# Designing a minibinder against a bacterial DNA polymerase III epsilon-family exonuclease

The target was a bacterial exonuclease of the DNA polymerase III epsilon subunit family, possibly a single domain of that protein.

Target sequence: MIRFFKKHRPEDPDFWKAYEAKFSEKLPEFIDENEFIILDTETTGFDYDKDRILCIGAVKLKSNTIEVANAFEIYLHQEQFNPETVKIHGIVKNDPENTATEAEAIQQFLDYIGNAVLVAHHANFDIGMVNHALKRLQLPKLKNKVLDTMTLYRATRINSNLIDRNKHYSLDELAENLNISLKDRHTASGDAMITAIAFLKTISRLYKNERGKLKDLFKIK

Starting minibinder: MITIKISKLKDGSIRISLRDPDGFSLTLIVTKDGAPIFRQFFRDYLKEYYDPKTGKIKEEYFEYVEE

Structure prediction before any mutation:
Amino acid sequence: MIRFFKKHRPEDPDFWKAYEAKFSEKLPEFIDENEFIILDTETTGFDYDKDRILCIGAVKLKSNTIEVANAFEIYLHQEQFNPETVKIHGIVKNDPENTATEAEAIQQFLDYIGNAVLVAHHANFDIGMVNHALKRLQLPKLKNKVLDTMTLYRATRINSNLIDRNKHYSLDELAENLNISLKDRHTASGDAMITAIAFLKTISRLYKNERGKLKDLFKIK
Amino acid sequence: MITIKISKLKDGSIRISLRDPDGFSLTLIVTKDGAPIFRQFFRDYLKEYYDPKTGKIKEEYFEYVEE
């Protein structure tokens, strides 16, 4: 007799249930009514399986307003990697002991973002890193809607049909083209702020102060 | 030229409004606890408004716009 073991997933933790419950609410129709979480991650590299998140930085944006005191920044403990990970400039100000575990960081991040729309530059990378951290915790993927500033910026160039459509716009190129200061580059919170301003300038170009609908942003490819 | 307007709100937070001549606007709500984290981002735009010793906005530039 062959017996099949049914794989039992542990019951989801309370912080995941709280996060998941927020998605019973519909997002507001208009862009200016929505809260956007603009995020950036600092990582050991670009491989989802081998590399790990070192820092998550984010800001909340609603109606052209950023509450700077409500910015999110968390540093992750990664003992299993070489000492060069502690050399990432501008991430650790005080004590390396002021880092969180991956589980603690993900819990705080989920609480911070709620059901809001996520925004990042090359968003598939940052979302992919977070989703792999969730997978290591035996949790589902993020449920949030996601926007990519690179994709949105490219749409502002639609009347320039001679532009290479496959061009990878770095955050530095985007910031220069939008006249955004680069002085806080290479920190997660600094890059998140630059991305937020790029997002706002991009939205202004797409809608020219008309009241844009949120779902029209998700149609931009 | 960017227009900058600085106000103190009733709860003690600081409102910094930036307006581009093309109609783009950005509003930052900065409390004393959060201001040092991001003041470098706007240092080129706002350096004359910050006291270098305290890292806080100089009192002489507040317009006292009530919220």
């Amino acid at each position: 007799m062959i017996r099949f073991f049914k794989k039992h997933r542990p019951e989801d933790p309370d912080f995941w249930k709280a996060y998941e419950a927020k998605f019973s609410e519909k997002l507001p129709e208009f862009i200016d009514e929505n809260e956007f979480i603009i995020l950036d991650t600092e990582t050991t590299g670009f491989d989802y399986d081998k590399d790990r998140i070192l820092c998550i930085g984010a800001v909340k944006l609603k109606s052209n307003t950023i509450e700077v005191a409500n910015a999110f920044e968390i540093y992750l403990h990664q003992e299993q990697f070489n000492p060069e990970t502690v050399k990432i400039h501008g991430i650790v100000k005080n004590d390396p002991e002021n880092t969180a575990t991956e589980a603690e960081a993900i819990q705080q991040f989920l609480d911070y973002i709620g059901n809001a729309v996520l925004v990042a530059h090359h968003a598939n990378f940052d979302i992919g890193m977070v989703n792999h951290a969730l997978k290591r915790l035996q949790l589902p993927k993020l449920k949030n809607k996601v926007l990519d500033t690179m994709t949105l910026y490219r749409a502002t160039r639609i009347n320039s049909n001679l532009i290479d459509r496959n061009k990878h716009y770095s955050l530095d190129e985007l910031a220069e083209n939008l006249n955004i200061s680069l002085k806080d580059r290479h920190t997660a919170s600094g890059d998140a702020m630059i991305t937020a301003i790029a997002f706002l300038k991009t939205i202004s170009r797409l809608y020219k102060n008309e009241r844009g609908k949120l779902k029209d942003l998700f149609k931009i490819k | 030229m960017i227009t900058i307007k600085i106000s103190k709100l009733k709860d003690g937070s600081i409102r910094i409004s930036l307006r581009d001549p093309d109609g783009f606007s950005l509003t930052l709500i900065v409390t004393k606890d959060g201001a040092p984290i991001f003041r470098q981002f706007f240092r080129d735009y706002l350096k004359e408004y910050y006291d270098p010793k305290t890292g806080k906005i100089k009192e002489e530039y507040f317009e006292y716009v009530e919220e």

All structures and changes in binding described here were predicted by computer, not measured in the lab.

## The first helix and the third strand

Trial 1 introduced Tyr45→Phe into the starting design, the initial reference. Tyr45, in the binder's first helix, only grazed target Asn179. The mutation was predicted to be harmless but no improvement, so the reference stayed. Phe45 made no lasting target contact, suggesting that the hydroxyl had contributed little at this peripheral site.

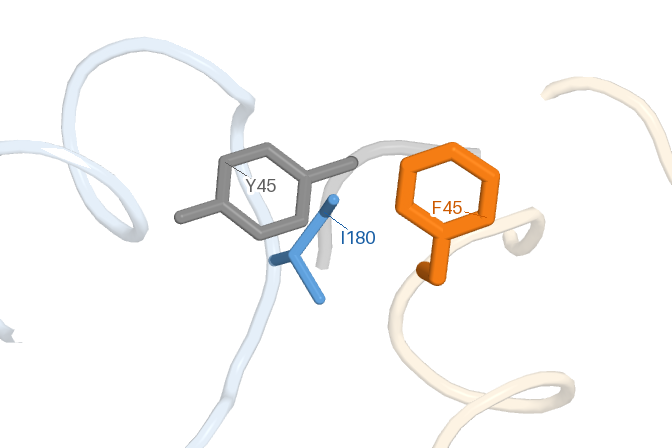
Tyr45→Phe near target Ile180, with the old side chain in gray, the new one in orange and target residues in blue. Here and below, any dashes link polar atoms that lie close in one sampled model; a bond that most other predictions lack is treated as absent in the text.

Trial 2 combined Thr27→Ser/Val30→Ala in the binder's third strand. Thr27 formed backbone hydrogen bonds with target Asn64 and Ile66 and leaned on target Thr65, while Val30 touched target Val68. Predicted affinity was lower, and the pair was dropped. The variant could not be placed reliably on the target. Both mutations trimmed branched side chains that favor strands, a plausible cost, though their effects could not be separated.

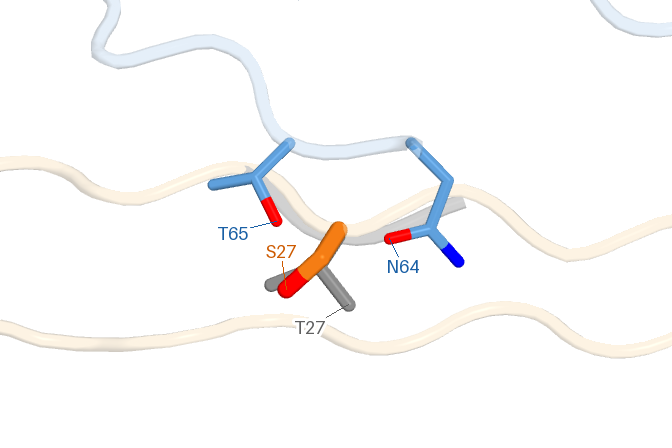
Thr27→Ser with target Asn64 and Thr65.

Trial 3 tested Ile29→Lys/Val30→Tyr. Ile29 lay against target Thr65 and Glu67 and paired its backbone with target Ile66 and Val68, the latter also touched by Val30. This variant was predicted to bind more weakly and was set aside. Its position on the target was uncertain, and the new charge, the bulky ring or both could have been responsible.

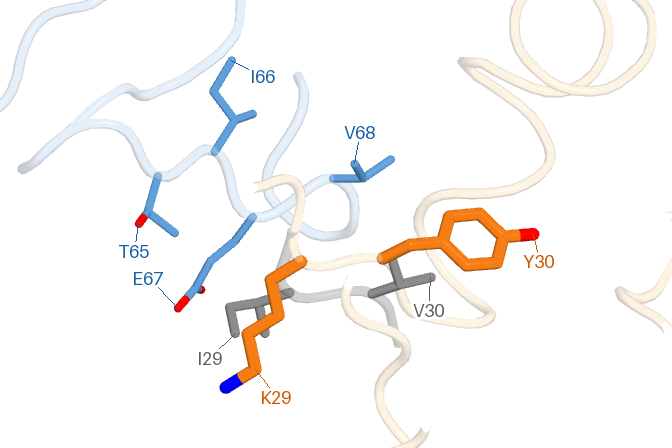
Ile29→Lys/Val30→Tyr with target Thr65, Ile66, Glu67 and Val68.

Trial 4 made Leu28→Pro in the middle of that strand, where leucine rested against target Ile66 and Val68. The mutation was predicted to be very harmful and was rejected. No dependable binding arrangement emerged. Proline lacks an amide hydrogen and restricts the backbone, so it probably distorted the strand that paired with the target, besides removing a hydrophobic contact.

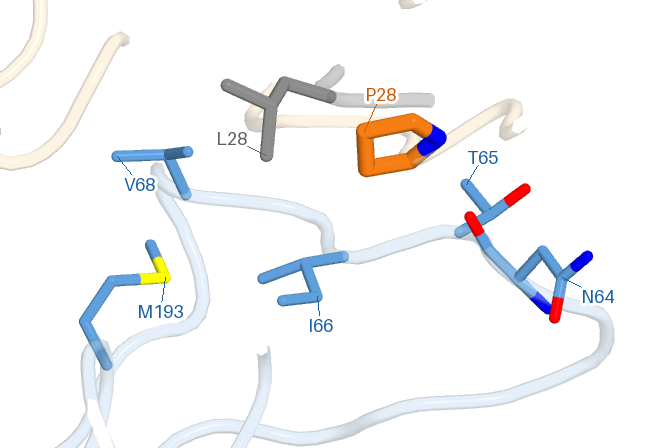
Leu28→Pro, laid onto the earlier design's pose, with target Asn64, Thr65, Ile66, Val68 and Met193.

## The start of the helix and the neighboring strand

Trial 5 introduced Phe41→Tyr in the helix. Phe41 contacted target Ile197, and its backbone hydrogen-bonded to target Asp184. Predicted affinity was higher, and this design became the reference. Tyr41 hydrogen-bonded to the backbone of target Gly190 and lay against target Met193. Binder Ile29 also gained a backbone bond to target Ala69 while losing touch with target Glu67. The gain may have come from the hydroxyl, the extended strand pairing or both.

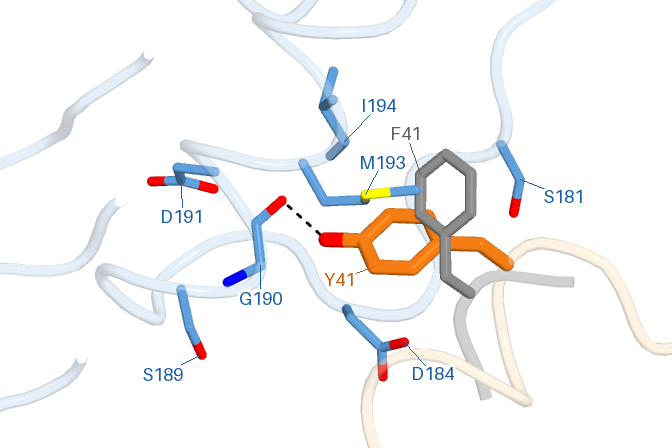
Phe41→Tyr with nearby target residues including Asp184, Gly190 and Met193.

Trial 6 tested Ile29→Arg. Ile29 now touched target Thr65 and made backbone bonds to target Ile66, Val68 and Ala69. Predicted affinity was essentially unchanged, and isoleucine was retained. Arg29 preserved the backbone bonds and formed a salt bridge with target Glu67. Exposed charges already interact well with water, which may explain why pairing them brought no net benefit.

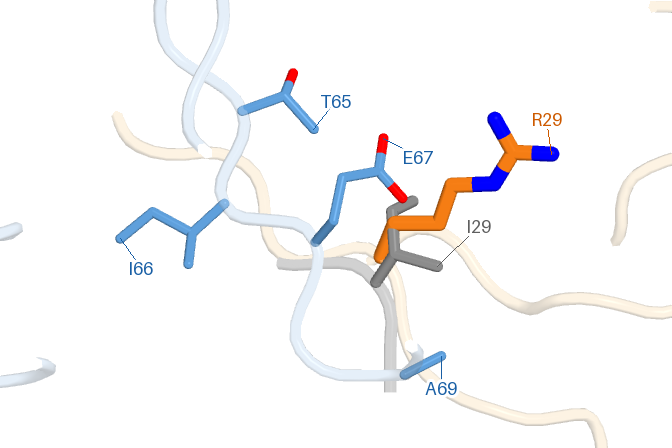
Ile29→Arg with target Thr65, Ile66, Glu67 and Ala69.

Trial 7 combined Thr31→Asn/Gln40→Gly. Thr31, in the loop after the strand, touched target Ala69, and Gln40, in the helix, lay against target Asp184. The variant was predicted to bind more tightly, and both mutations entered the reference. Asn31 only brushed Ala69, while the Gly40 backbone hydrogen-bonded to Asp184. Removing a side chain may have let the helix approach that aspartate, but neither mutation was tested alone.

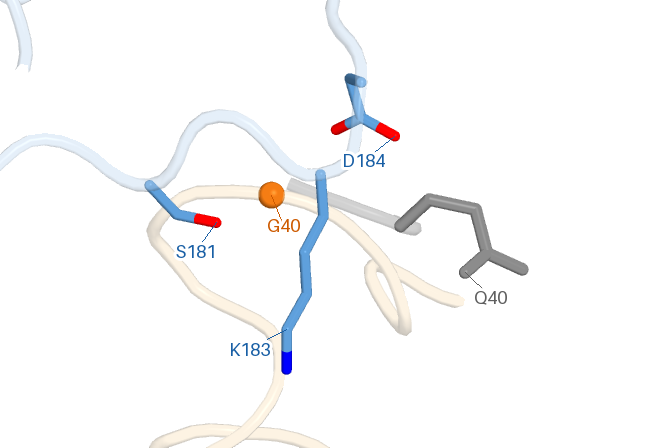
Gln40→Gly, with the old binder laid onto the new pose, near target Ser181, Lys183 and Asp184.

Trial 8 made Leu26→Gln in the strand, where leucine contacted target Ile66. Predicted affinity was much lower, so leucine stayed. Gln26 made only glancing contact with target Asn64, Ile197 and Leu200. A polar amide was probably a poor match for this largely hydrophobic patch, and new contacts elsewhere, including a salt bridge from binder Asp20 to target Lys201, did not compensate.

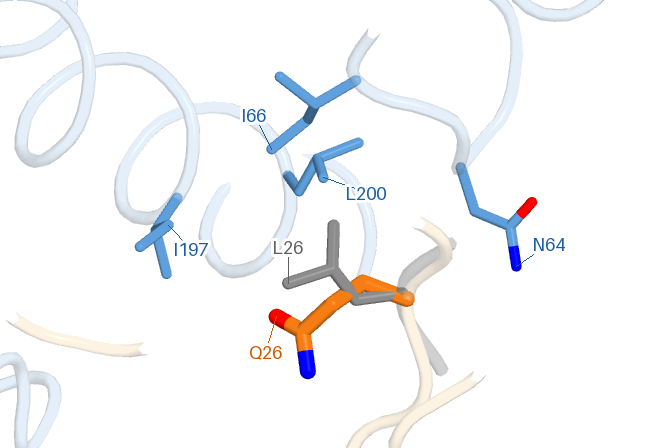
Leu26→Gln with target Asn64, Ile66, Ile197 and Leu200.

Trial 9 reversed an earlier mutation with Tyr41→Phe. In the current reference, Tyr41 lay against target Ile180 and Ile197. The reversal was predicted to be harmless, without a gain, and tyrosine was kept. Phe41 held the Ile197 contact and made a backbone bond to target Asp184. With Asn31 and Gly40 present, either ring apparently served, so the earlier advantage of tyrosine seemed to depend on its surroundings.

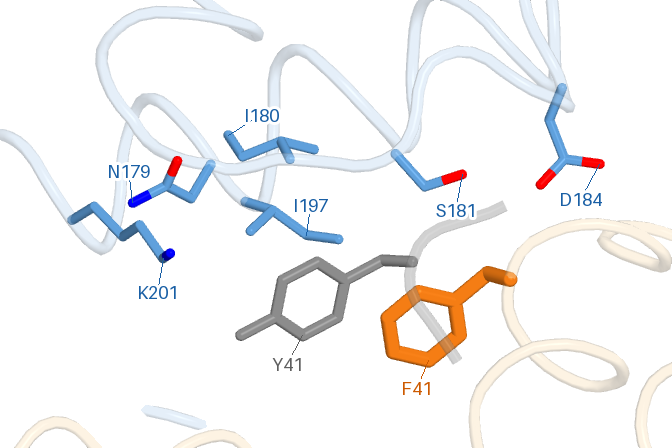
Tyr41→Phe with nearby target residues including Ile180, Asp184 and Ile197.

## Side chains along the third strand

Trial 10 introduced Phe24→Tyr at the start of the strand, where the ring rested on target Leu200 and Lys201. The variant was predicted to bind far more weakly and was discarded. Tyr24 still touched Lys201 but no longer Leu200. Accommodating the hydroxyl may have shifted the ring off its hydrophobic partner, showing how a seemingly conservative mutation could matter.

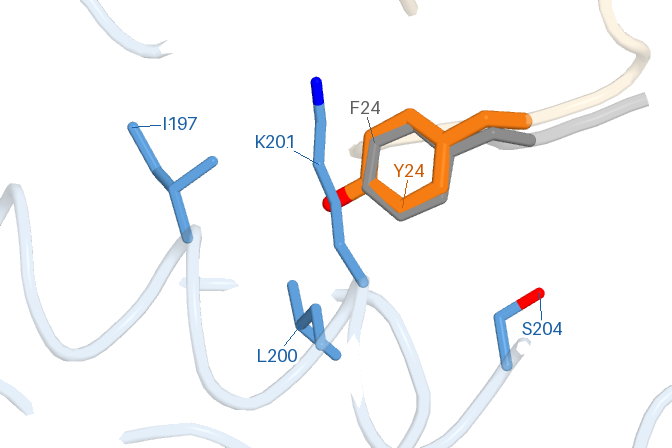
Phe24→Tyr with target Ile197, Leu200, Lys201 and Ser204.

Trial 11 removed the same ring, and its contact surface for target Leu200 and Lys201, with Phe24→Gly. This was predicted to be very harmful, and the reference stood. The model found no convincing placement for the binder. Glycine could not cover Leu200 and probably also loosened the strand.

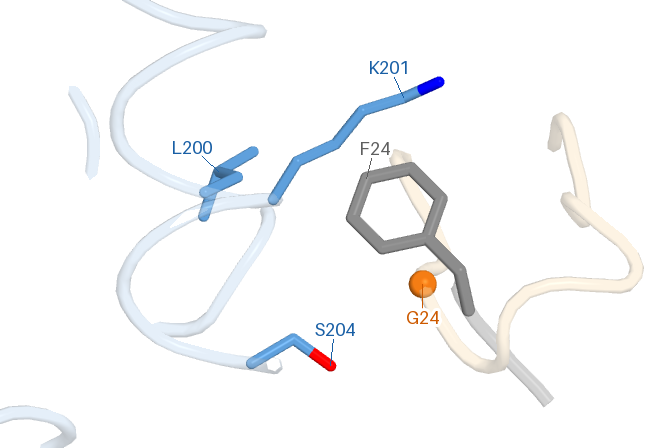
Phe24→Gly with target Leu200, Lys201 and Ser204.

Trial 12 returned to the leucine touching target Ile66, with Leu26→Asn. Predicted affinity was far lower, and the mutation was not kept. Like glutamine, Asn26 merely skimmed target Asn64, Ile197 and Leu200. Asparagine resembles leucine in shape, so polarity was the likelier problem.

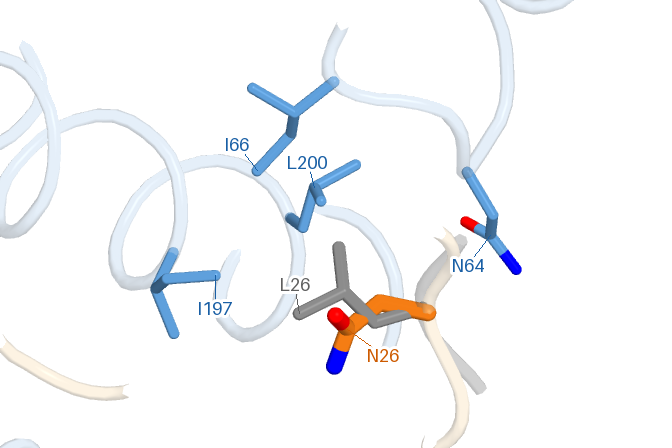
Leu26→Asn with target Asn64, Ile66, Ile197 and Leu200.

Trial 13 replaced that same partner of target Ile66 through Leu26→Thr. The variant was predicted to bind much more weakly, so leucine remained. Thr26 hydrogen-bonded to the backbone of target Asn64 but lost the Ile66 contact. Threonine suits strands well, which suggested that the common fault of these replacements was the loss of leucine's nonpolar surface.

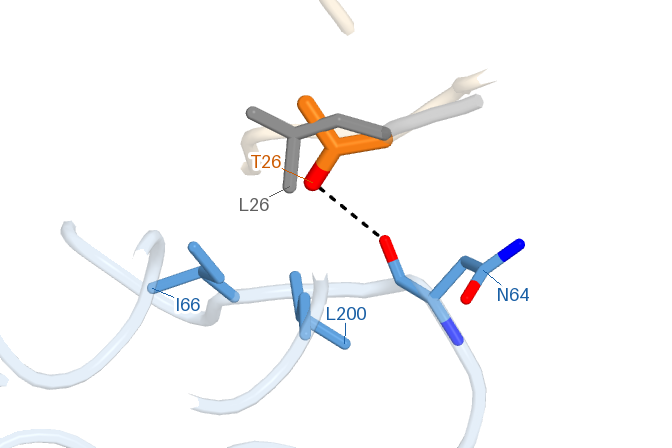
Leu26→Thr with target Asn64, Ile66 and Leu200.

Trial 14 tested Leu28→Tyr, where leucine now touched target Val68. The mutation was predicted to be harmful and was dropped. Tyr28 reached target Ile66, Val68 and Met193, while binder Phe42 lost contact with target Met193 and Ile197. The contacts did not clearly explain the result, since Phe42 had lost the same partners in trial 9 without a penalty. The larger, more polar ring may simply have fitted less well.

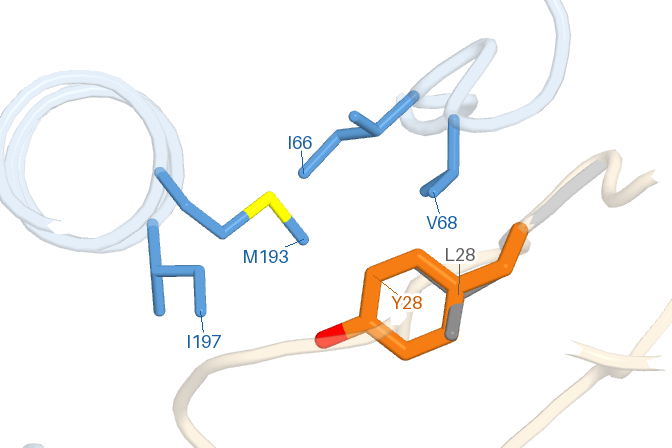
Leu28→Tyr with target Ile66, Val68, Met193 and Ile197.

Trial 15 combined Phe24→Arg/Ile29→Thr. Phe24 covered target Leu200 and Lys201, while Ile29 touched target Thr65 and paired its backbone with the target strand. Predicted affinity was much lower, and neither mutation was kept. The complex could not be modelled with confidence. Arginine near Lys201 was a plausible cause, given the sensitivity of position 24, but a contribution from Thr29 could not be excluded.

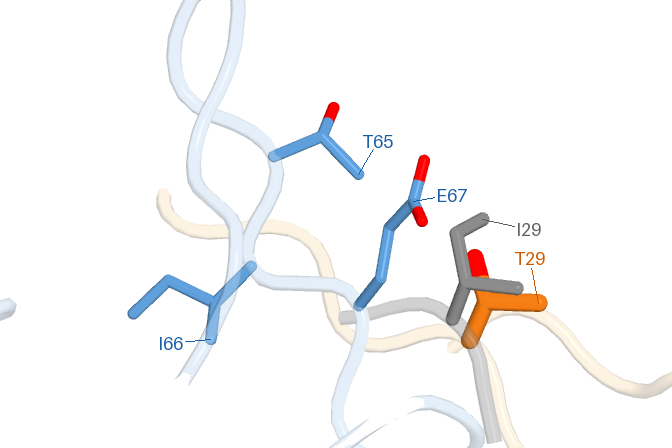
Ile29→Thr with target Thr65, Ile66 and Glu67.

Trial 16 made Ser25→Ala, at a strand residue that hydrogen-bonded to target Asn64. The variant was predicted to bind more weakly, and serine stayed. Ala25 still bonded to Asn64, but through its backbone. The serine hydroxyl probably supplied a polar interaction that the backbone could not fully replace.

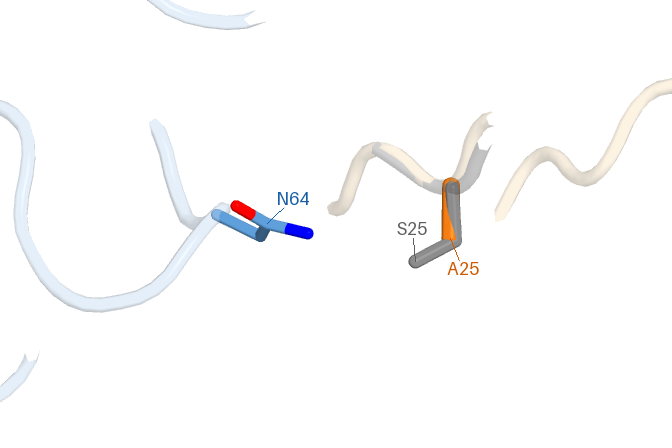
Ser25→Ala with target Asn64.

## The connecting loop and the start of the strand

Trial 17 introduced Ala35→Gln in the loop between strand and helix, where alanine had no persistent target contact. The mutation was predicted to be helpful and joined the reference. Gln35 itself only grazed target Ala69. However, binder Pro36 and Phe38 gained contact with target Val68, and binder Thr27 with target Asn64, while binder Val30 and Phe42 lost contacts. The benefit was probably indirect, perhaps a resettling of the loop around Val68.

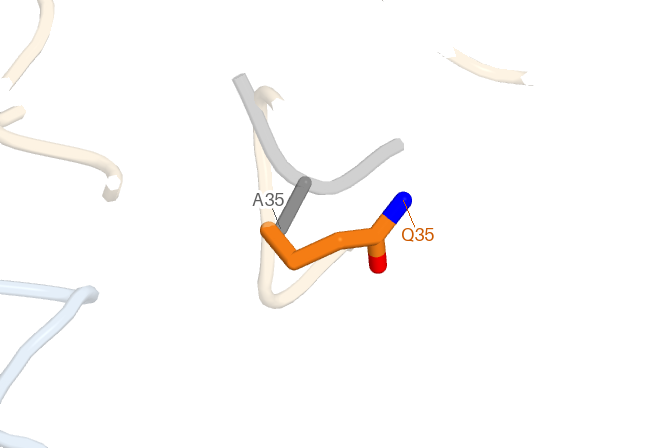
Ala35→Gln, with no target residue close enough to be drawn.

Trial 18 tested Phe24→Tyr in this updated reference, where the ring still lay on target Leu200 and Lys201. Predicted affinity was again far lower, and phenylalanine was retained. Tyr24 touched target Lys201 and Ser204 and hydrogen-bonded to target Arg205, but once more left Leu200. The new hydrogen bond apparently could not make up for that hydrophobic contact.

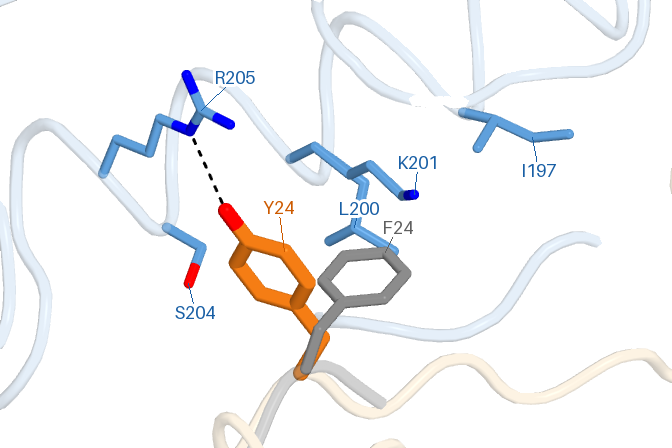
Phe24→Tyr with target Ile197, Leu200, Lys201, Ser204 and Arg205.

## The complete interface

The best design came from trial 17 and carried Thr31→Asn/Ala35→Gln/Gln40→Gly/Phe41→Tyr. It was predicted to bind far more tightly than the starting design, and its interface was modelled with confidence.

Final minibinder: MITIKISKLKDGSIRISLRDPDGFSLTLIVNKDGQPIFRGYFRDYLKEYYDPKTGKIKEEYFEYVEE

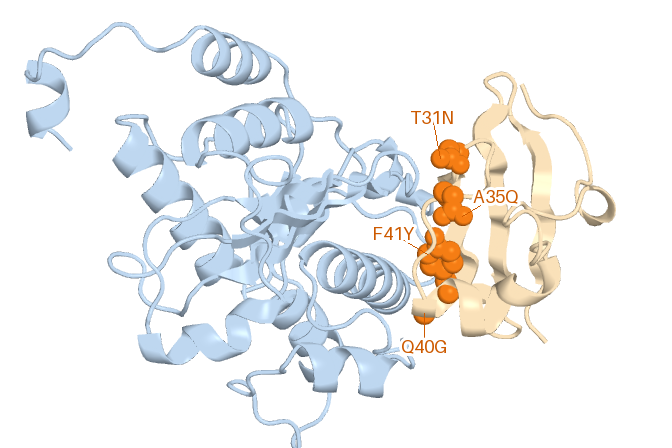
The whole final complex, with the target in pale blue, the binder in pale orange and the side chains that differ from the start as orange spheres.

The predictions favored a binder strand, residues 24 to 29, whose backbone paired with the target from Asn64 to Ala69 through Thr27 and Ile29. Its alternating hydrophobic side chains were the most sensitive positions: Phe24 against target Leu200 and Lys201, Leu26 against target Ile66 and Ile197, and Leu28 against target Ile66 and Val68. On the strand's other face, position 25 favored serine over alanine for bonding to target Asn64, while position 29 accepted isoleucine or arginine.

The loop and helix completed the modelled interface. Binder Pro36 and Phe38 covered target Val68, and Phe38 and Tyr41 met target Met193, with either aromatic ring tolerated at position 41. At the charged edge, binder Arg39 and Asp44 formed salt bridges with target Asp184 and Lys183, respectively, although neither was mutated to test its value. The Gly40 backbone also bonded to Asp184, and Gln35 appeared to help indirectly.

The predictions argued against tyrosine or glycine at binder position 24, polar residues at 26, and proline or tyrosine at 28. They favored preserving the paired strand and its close nonpolar fit over trading either for extra hydrogen bonds or salt bridges.